Reshaping a Nanobody Loop Against a DUF2147 Domain Protein

The surface covered here is a run of neighbouring β-strands with two characters. Its middle is greasy, lined with valine, leucine and methionine, while its edges carry lysine, arginine, aspartate and glutamine. It belongs to a DUF2147 domain-containing protein, and the binder is a nanobody, a single antibody domain that reaches its target mainly through three loops, CDR1 to CDR3. Everything said here about structure and binding is computed, taken from a model's own scoring of the interface and not from any experiment.

Target sequence: MRSIIIAAALALSAFTAQAAEPIEGNWKTASGATAQIAPCGGAYCVTLKSGKHNGKQIGKMSGSGESYKGEITDPETDKTYAGSGSVSGNSLKMRGCVMAVLCKTQTWSRL
Starting nanobody sequence: QVQLQESGGGSVQPGGSLTLSCAASGYTISGYDVGWFRQAPGKENEGVAAIDADGGTTTYADSVKGRFTISRDNAKDTVYLRMNSLKPEDTAIYYCASLPSSGYSFFGNLYWGQGTQVTVSS

Folding the sequences together gives this model.
């Protein structure tokens, strides 16, 4: 390969399409419902795609790689809490906290 | 029907100690995680400490770590907050709240107490 300017073209294929972040995709939640995580306005929105609350957005996360922070909403009560997500391969640990001290974690699995 | 009730508040000089109690009635606290929260005049609510249902995990706000100790006695349906080395900035209404330790939703409905006043003044 002799094209010197092609380093910019390779960067364009990587940067203009920007590879999906590890949090993106479909996840099986603790309830067994499917949650889709996809880009939304510079963040990642978490939307339920099955179950009792199908179609409901239950989170909005910012971050990259393995670590994300934002908000999660309990679909039963519509209350929103500070949230975080940690991706490890096919596992996503979703954590929510009431005022930083009373926290719960769920582990979601990639579908 | 179900309630949490705080007690043990009062006035104390700086450096003093108080122990707050959070008693459950109408339900058994043993299946619930419990947190202590406080609101000082003109300030937002903040978390103070939390303890999981079996007492194996405790969490503290940085501002109270090393001075406050959360504990529970499930046989008495009661959670305690031992407060040592009290400072004027600890002056607040203290609330406890409980939520089920298990379940499919993140939090479900929190049960809140009515609060107990702690005043630390010289």
């Amino acid at each position: 390969m002799r094209s010197i300017i092609i380093a910019a073209a390779l960067a364009l294929s990587a940067f203009t399409a920007q590879a999906a972040e590890p949090i993106e995709g479909n996840w099986k939640t603790a309830s067994g419902a499917t949650a889709q995580i996809a880009p939304c306005g510079g963040a990642y929105c978490v939307t339920l795609k099955s179950g009792k609350h199908n179609g409901k957005q239950i989170g909005k996360m910012s971050g990259s790689g393995e670590s994300y922070k934002g908000e999660i909403t309990d679909p039963e009560t519509d209350k929103t809490y500070a949230g975080s997500g940690s991706v490890s391969g096919n596992s996503l640990k979703m954590r929510g906290c009431v005022m930083a001290v009373l926290c719960k974690t769920q582990t979601w699995s990639r579908l | 029907q179900v309630q949490l009730q705080e007690s043990g508040g009062g006035s104390v000089q700086p450096g003093g100690s108080l122990t707050l109690s959070c008693a459950a009635s109408g339900y058994t606290i043993s299946g619930y995680d419990v947190g202590w929260f406080r609101q000082a005049p003109g300030k937002e609510n903040e978390g103070v400490a939390a303890i999981d249902a079996d007492g194996g995990t405790t969490t503290y706000a940085d501002s109270v770590k090393g001075r406050f100790t959360i504990s529970r006695d499930n046989a008495k349906d009661t959670v305690y907050l031992r407060m040592n080395s009290l400072k004027p900035e600890d002056t607040a209404i203290y609330y406890c709240a409980s939520l089920p330790s298990s379940g499919y939703s993140f939090f479900g409905n929190l049960y809140w107490g009515q609060g107990t006043q702690v005043t630390v003044s010289s």

In the starting design, the long CDR3 does most of the work. The binder's F106 lies across the target's I72, M94, R95, K104 and Q106, and its neighbour F107 sits against Y81, G96, C97, V98 and K104. From CDR2, the binder's A50 and T59 meet the target's V101, with A50 also reaching L102. The framework residues F37 and N45 cover the target's M99. Several hydrogen bonds come from the CDR3 backbone, so a side-chain change can disturb them only indirectly, by shifting the loop.

The first variant is A97->I + S101->T + F106->L, all in CDR3. It is predicted to diminish binding, and the starting design stays the working design. The model gives no trustworthy placement for this variant, so there are no new contacts to read. One possible reason is that leucine lacks the flat aromatic ring F106 laid across the target's I72, M94 and R95, but three changes came together and none can be singled out.

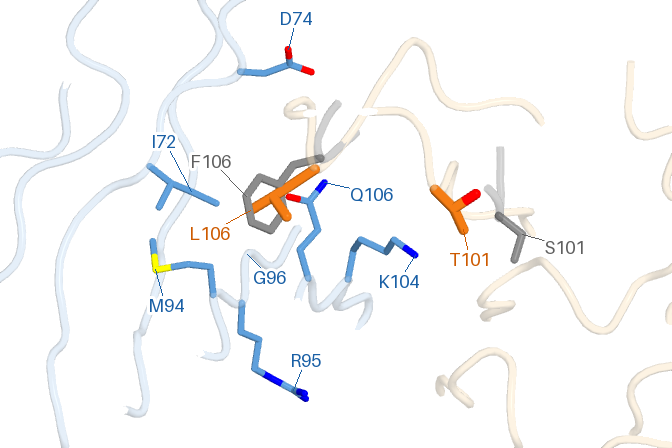
F106->L and S101->T near the target's I72, M94, R95 and K104, with the old side chains gray, the new ones orange and the target's residues blue. Here and below, any dashes link polar atoms that lie close in one sampled model; only those that persist from model to model count as bonds in the text.

Next comes A50->L, a single change in CDR2. It is predicted to diminish binding sharply, so A50 stays. In the working design this small alanine sits directly against the target's V101 and L102. The variant's own placement is unreliable, but leucine is greasy too, so the likelier problem is its size: there may be no room for a larger side chain here.

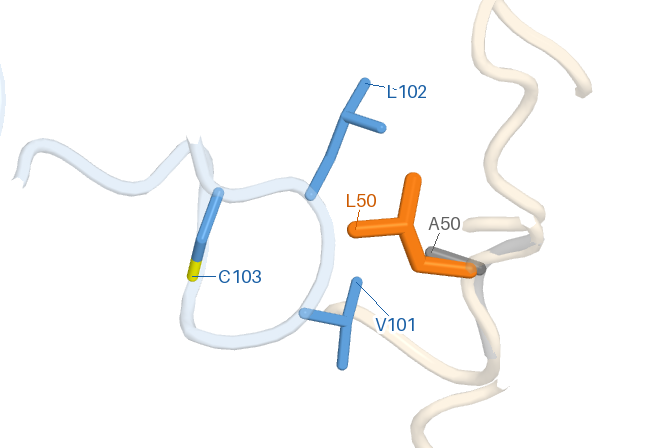
A50->L, laid onto the earlier design's pose, beside the target's V101, L102 and C103.

D33->F swaps a charged CDR1 residue for an aromatic one. Predicted binding is about unchanged, and the working design keeps D33. The aspartate was only loosely near the target's L102 and K104, whereas phenylalanine rests firmly against both. The extra contact brings no predicted gain, perhaps because a negative charge near the positive K104 is given up in exchange.

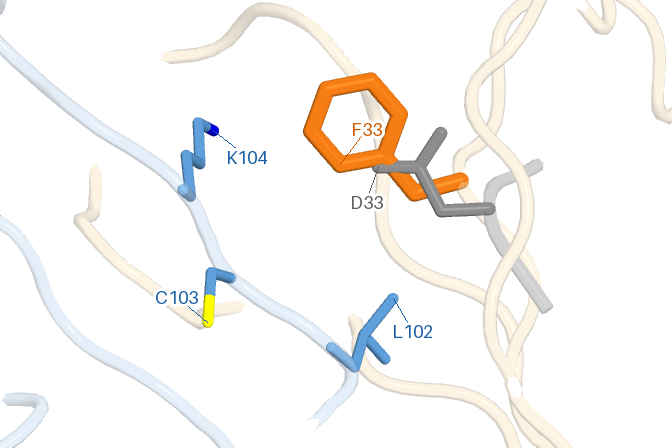
D33->F beside the target's L102, C103 and K104.

The following variant, S101->W + F107->P + L110->F, alters three CDR3 positions. It is predicted to diminish binding severely and is set aside. Again the pose cannot be trusted. What is at stake is clearer: F107 filled a spot against the target's Y81, G96, C97, V98 and K104, and its backbone bonded to D74. Proline has no aromatic ring and stiffens the backbone, which may be the main harm, though the bulky W101 could share the blame.

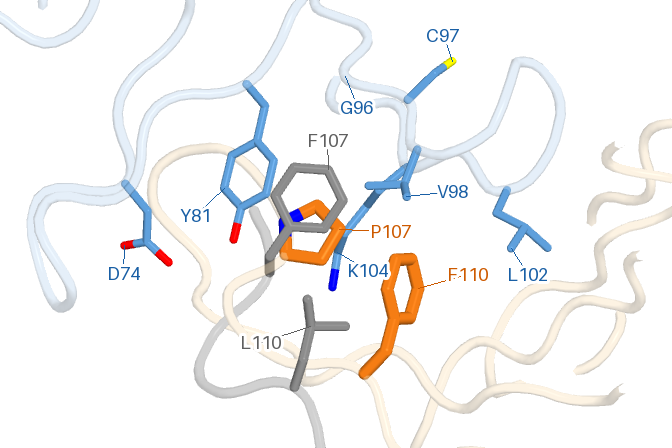
F107->P and L110->F near the target's D74, Y81, V98 and L102.

D33->F + L99->V + F106->W brings the CDR1 change back alongside two in CDR3. This variant is predicted to boost binding and becomes the working design. W106 keeps all the target contacts F106 had and adds D74, Y81 and G96, while its backbone now bonds to D74 and K104. F33 rests against L102, and the trimmer V99 keeps L102 but lets go of K104. The wider aromatic surface of tryptophan is a plausible source of the gain, especially as D33->F alone made little difference, but this variant does not separate the three.

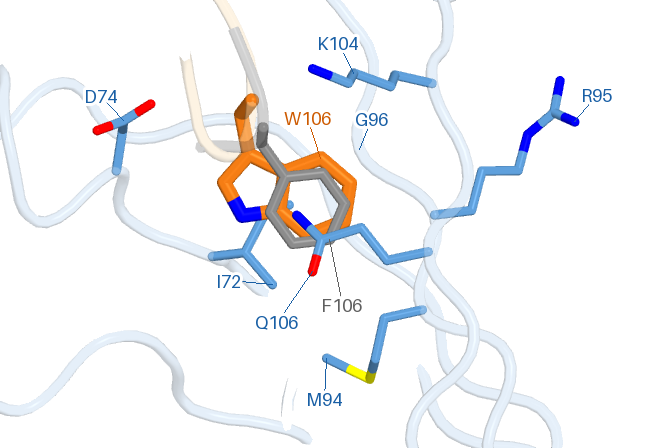
F106->W across the target's I72, D74, M94, R95 and K104.

Y104->F removes only a hydroxyl group from a CDR3 tyrosine. The variant is predicted to diminish binding, so Y104 remains. The tyrosine lay against the target's T77 and bonded to K104 through its backbone; F104 has neither contact and comes only loosely near S31. The disturbance spreads, with W106 losing Y81 and the backbone of S105 trading its bonds to D74 and Q106 for one to K104. A plain greasy ring may simply suit this polar edge less well than tyrosine.

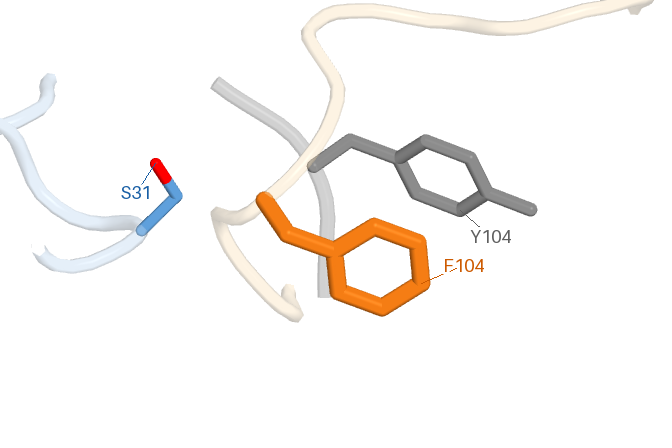
Y104->F near the target's S31, with the old binder laid onto the new pose.

T59->R + S105->D + G108->Q combines one CDR2 change with two in CDR3. Predicted binding stays level, and the working design is kept. R59 still touches the target's V101 and adds C103, and Q108 gains E76 and T77. Against that, the backbone at 105 exchanges D74 and Q106 for K104, and Y104 loses both its contacts. R59 also sits near the target's R95, where two positive charges would repel, which may offset some of what is gained.

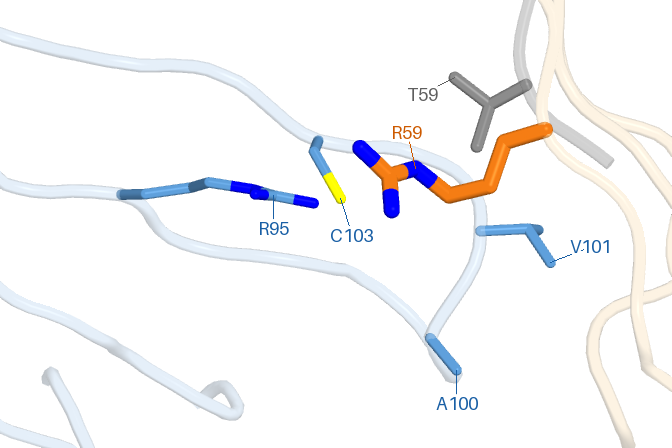
T59->R near the target's R95, A100, V101 and C103.

F33->E returns a negative charge to CDR1. It is predicted to diminish binding, and F33 stays. Glutamate comes only loosely near the target's L102, C103 and K104, where phenylalanine had pressed against L102. Losing that greasy contact probably costs more than a charge in the general vicinity of K104 returns. In the starting design, aspartate and phenylalanine came out level here, so the preference seems to depend on the rest of the loop.

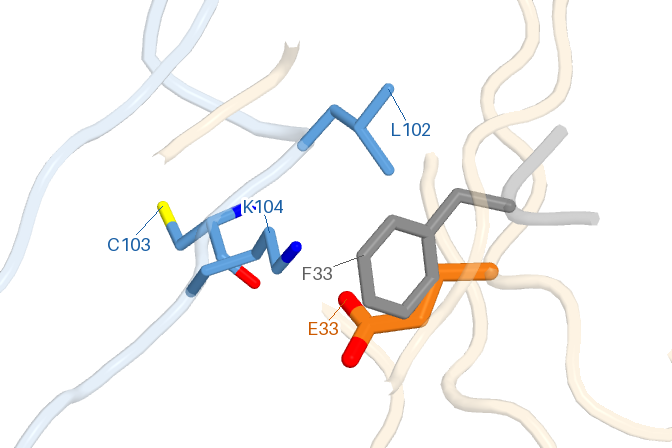
F33->E beside the target's L102, C103 and K104.

F33->M + T59->L + G108->Y spreads three changes over the three CDRs. The prediction is a tie, and the working design does not move. M33 covers the target's L102 and K104, L59 holds on to V101, and Y108 reaches T77, which Y104 has meanwhile left. Methionine is greasy like phenylalanine, which may be why position 33 seems to accept it, though effects within the trio could also be cancelling.

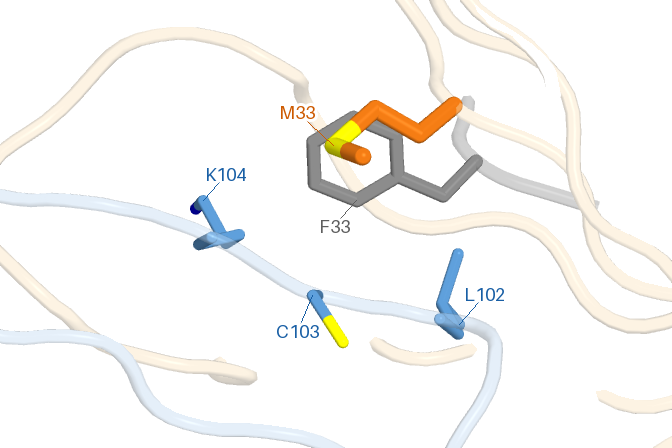
F33->M beside the target's L102, C103 and K104.

S101->N is a small polar swap in CDR3. Predicted binding is essentially the same, so S101 is retained. The serine was merely close to the target's K104, while the backbone of N101 forms a hydrogen bond to it. That added bond buys nothing visible in the prediction, a reminder that counting hydrogen bonds is not the same as ranking designs.

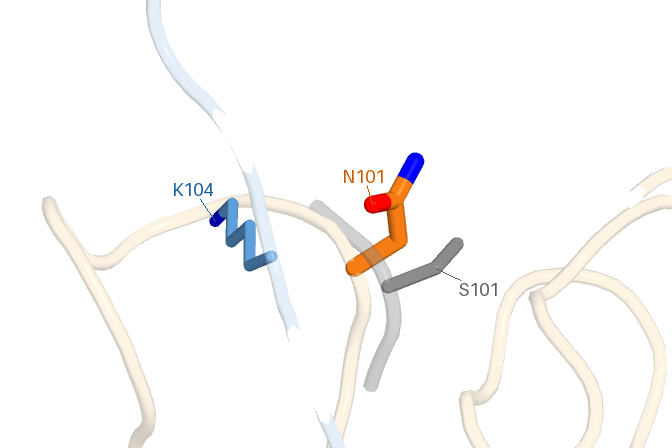
S101->N beside the target's K104.

W106->A cuts the CDR3 tryptophan back to a single methyl group. The variant is predicted to diminish binding drastically, and W106 stays. Contacts with the target's I72, D74, Y81, M94, R95 and G96 vanish, leaving A106 only near K104 and Q106. The backbone bonds at 106 go as well, along with contacts made by Y104 and S105. Since nothing else was changed, the loss can be traced to this position: a large side chain seems to be needed here.

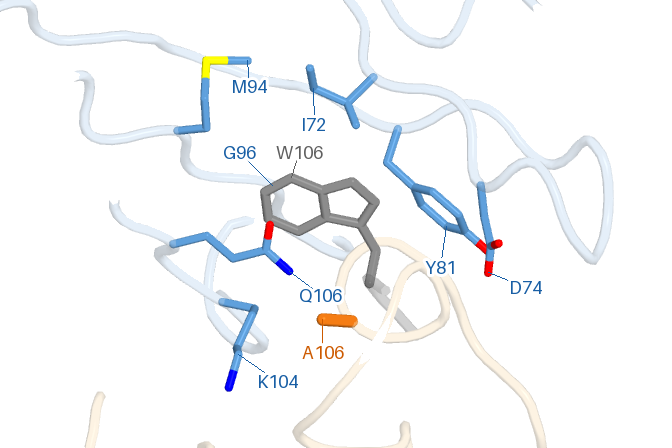
W106->A near the target's I72, D74, Y81, M94 and K104.

W106->F asks whether a smaller aromatic ring will do. It is predicted to diminish binding, though less than alanine does, and the tryptophan is kept. F106 still covers the target's I72, M94, R95, G96, K104 and Q106, but it loses D74 and Y81, together with the backbone bond to D74. Taken with the alanine variant, this suggests that an aromatic ring supplies much of the value at 106 and that tryptophan's extra breadth supplies more.

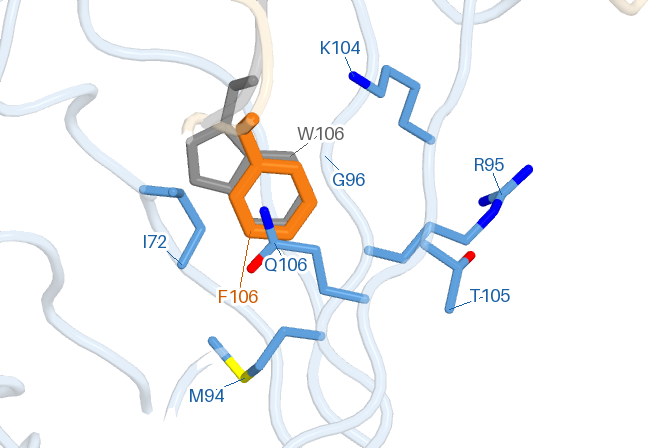
W106->F across the target's I72, M94, R95, G96 and K104.

V99->S + Y104->R + F107->Y makes three CDR3 positions more polar. It is predicted to diminish binding heavily and is not adopted. This happens despite new hydrogen bonds: the S99 side chain bonds to the target's K104, and the Y107 side chain bonds to the backbone of G96, L102 and K104. Meanwhile V99's greasy contact with L102 is gone, and R104 has swapped T77 for S31. Polar groups may be poorly suited to the greasy middle of this surface, but the three changes cannot be told apart.

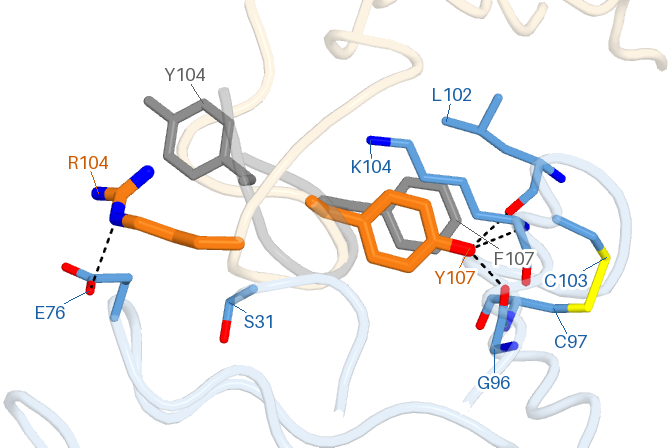
F107->Y and Y104->R near the target's S31, E76, G96, L102 and K104.

F107->I keeps that position greasy but removes its ring. The variant is predicted to diminish binding markedly, by a large step, so F107 stays. Isoleucine still touches the target's Y81, G96, C97, V98 and K104, but loses L102, C103 and the backbone bond to Y81. So many contacts survive that they do not fully account for the size of the drop. Being greasy is evidently not enough at 107, and the flat aromatic shape probably matters.

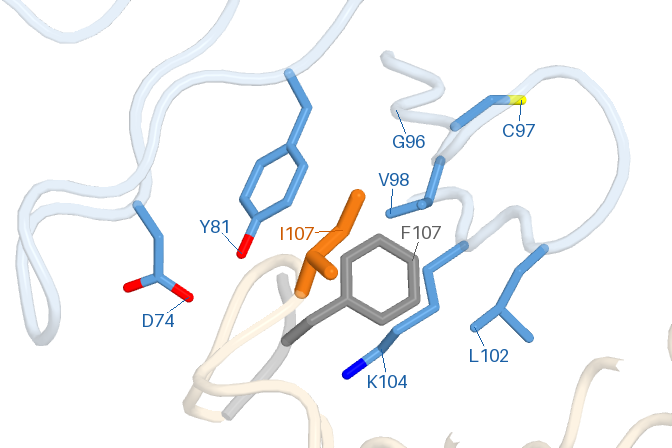
F107->I near the target's D74, Y81, V98, L102 and K104.

S101->I + S105->Y + L110->F adds bulk at three CDR3 positions. It is predicted to boost binding and becomes the working design. Y105 now lies against the target's S31 and P75, while its backbone bonds to K104 and Q106. F110 settles on V98 and L102, and the backbone of I101 bonds to K104. The same bond appeared with S101->N without any gain, so it is unlikely to be the whole story. The larger aromatic surfaces of Y105 and F110 are likelier contributors, but their shares are unknown.

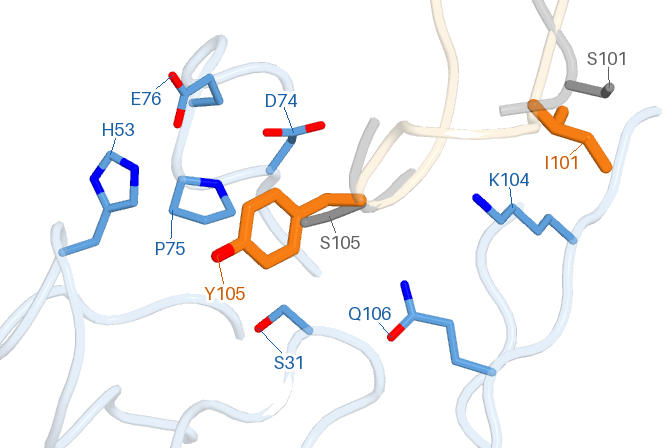
S105->Y and S101->I near the target's S31, D74, P75, E76 and K104.

S102->K places a positive charge in CDR3. The variant is predicted to boost binding and takes over as the working design. Neither the serine nor the lysine has a steady contact with the target, so the change cannot be explained by anything K102 touches. Nearby, Y104 now rests against the target's D74, E76 and T77, which may be part of the benefit, but why lysine should bring this about is not clear from the contacts.

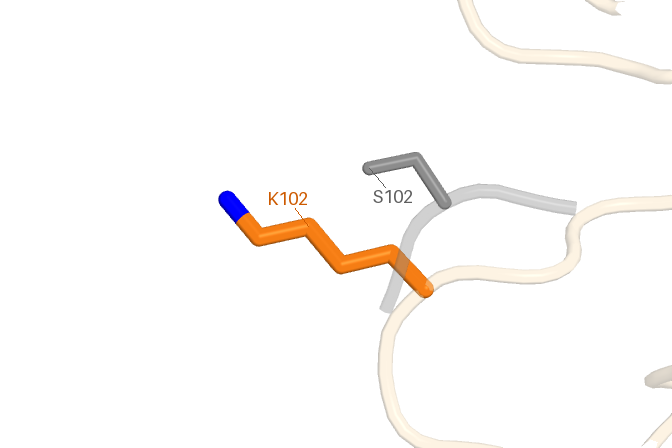
S102->K, at a position with no target residue close enough to be drawn.

That working design is the best of the run, and it is predicted to bind far better than the starting nanobody. It carries D33->F, L99->V, S101->I, S102->K, S105->Y, F106->W and L110->F.

Final nanobody sequence: QVQLQESGGGSVQPGGSLTLSCAASGYTISGYFVGWFRQAPGKENEGVAAIDADGGTTTYADSVKGRFTISRDNAKDTVYLRMNSLKPEDTAIYYCASVPIKGYYWFGNFYWGQGTQVTVSS

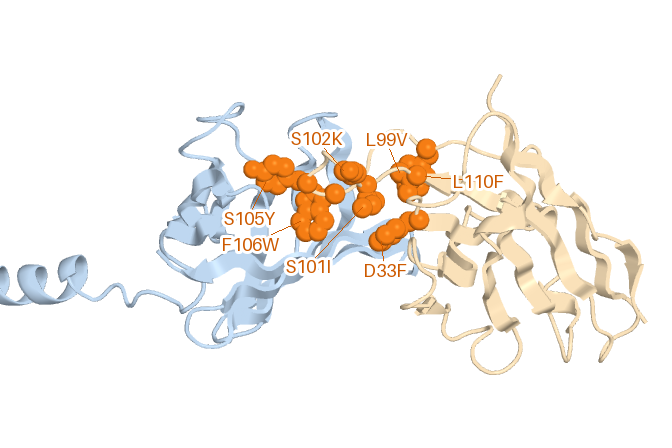
The whole final complex, with the target pale blue, the binder pale orange and the side chains that differ from the start shown as orange spheres.

What this target wants, as far as the predictions go, is a CDR3 rich in aromatic rings. The clearest case is 106, where tryptophan spans the target from I72 to Q106, phenylalanine is weaker and alanine far weaker. Position 107 favors phenylalanine, since isoleucine alone fails badly there, and proline and tyrosine each appeared only in poor combinations. At 104, tyrosine is preferred to phenylalanine beside the polar edge formed by D74, E76 and T77. Tyrosine at 105, which reaches S31 and P75 in the final model, and phenylalanine at 110, over V98 and L102, look favorable, but they arrived together.

Around this core, the predictions favor a small alanine at 50, against V101 and L102, and a greasy residue at 33, where glutamate does worse once W106 is in place. Valine at 99 fits against L102, though its own effect was never isolated. Positions 59 and 108 look tolerant, but only in mixed variants. What to avoid is bulk at 50, the loss of aromatic rings at 106 and 107, and trust in new hydrogen bonds as a substitute for well-matched greasy contact. Lysine at 102 is favored too, for reasons the contacts leave open.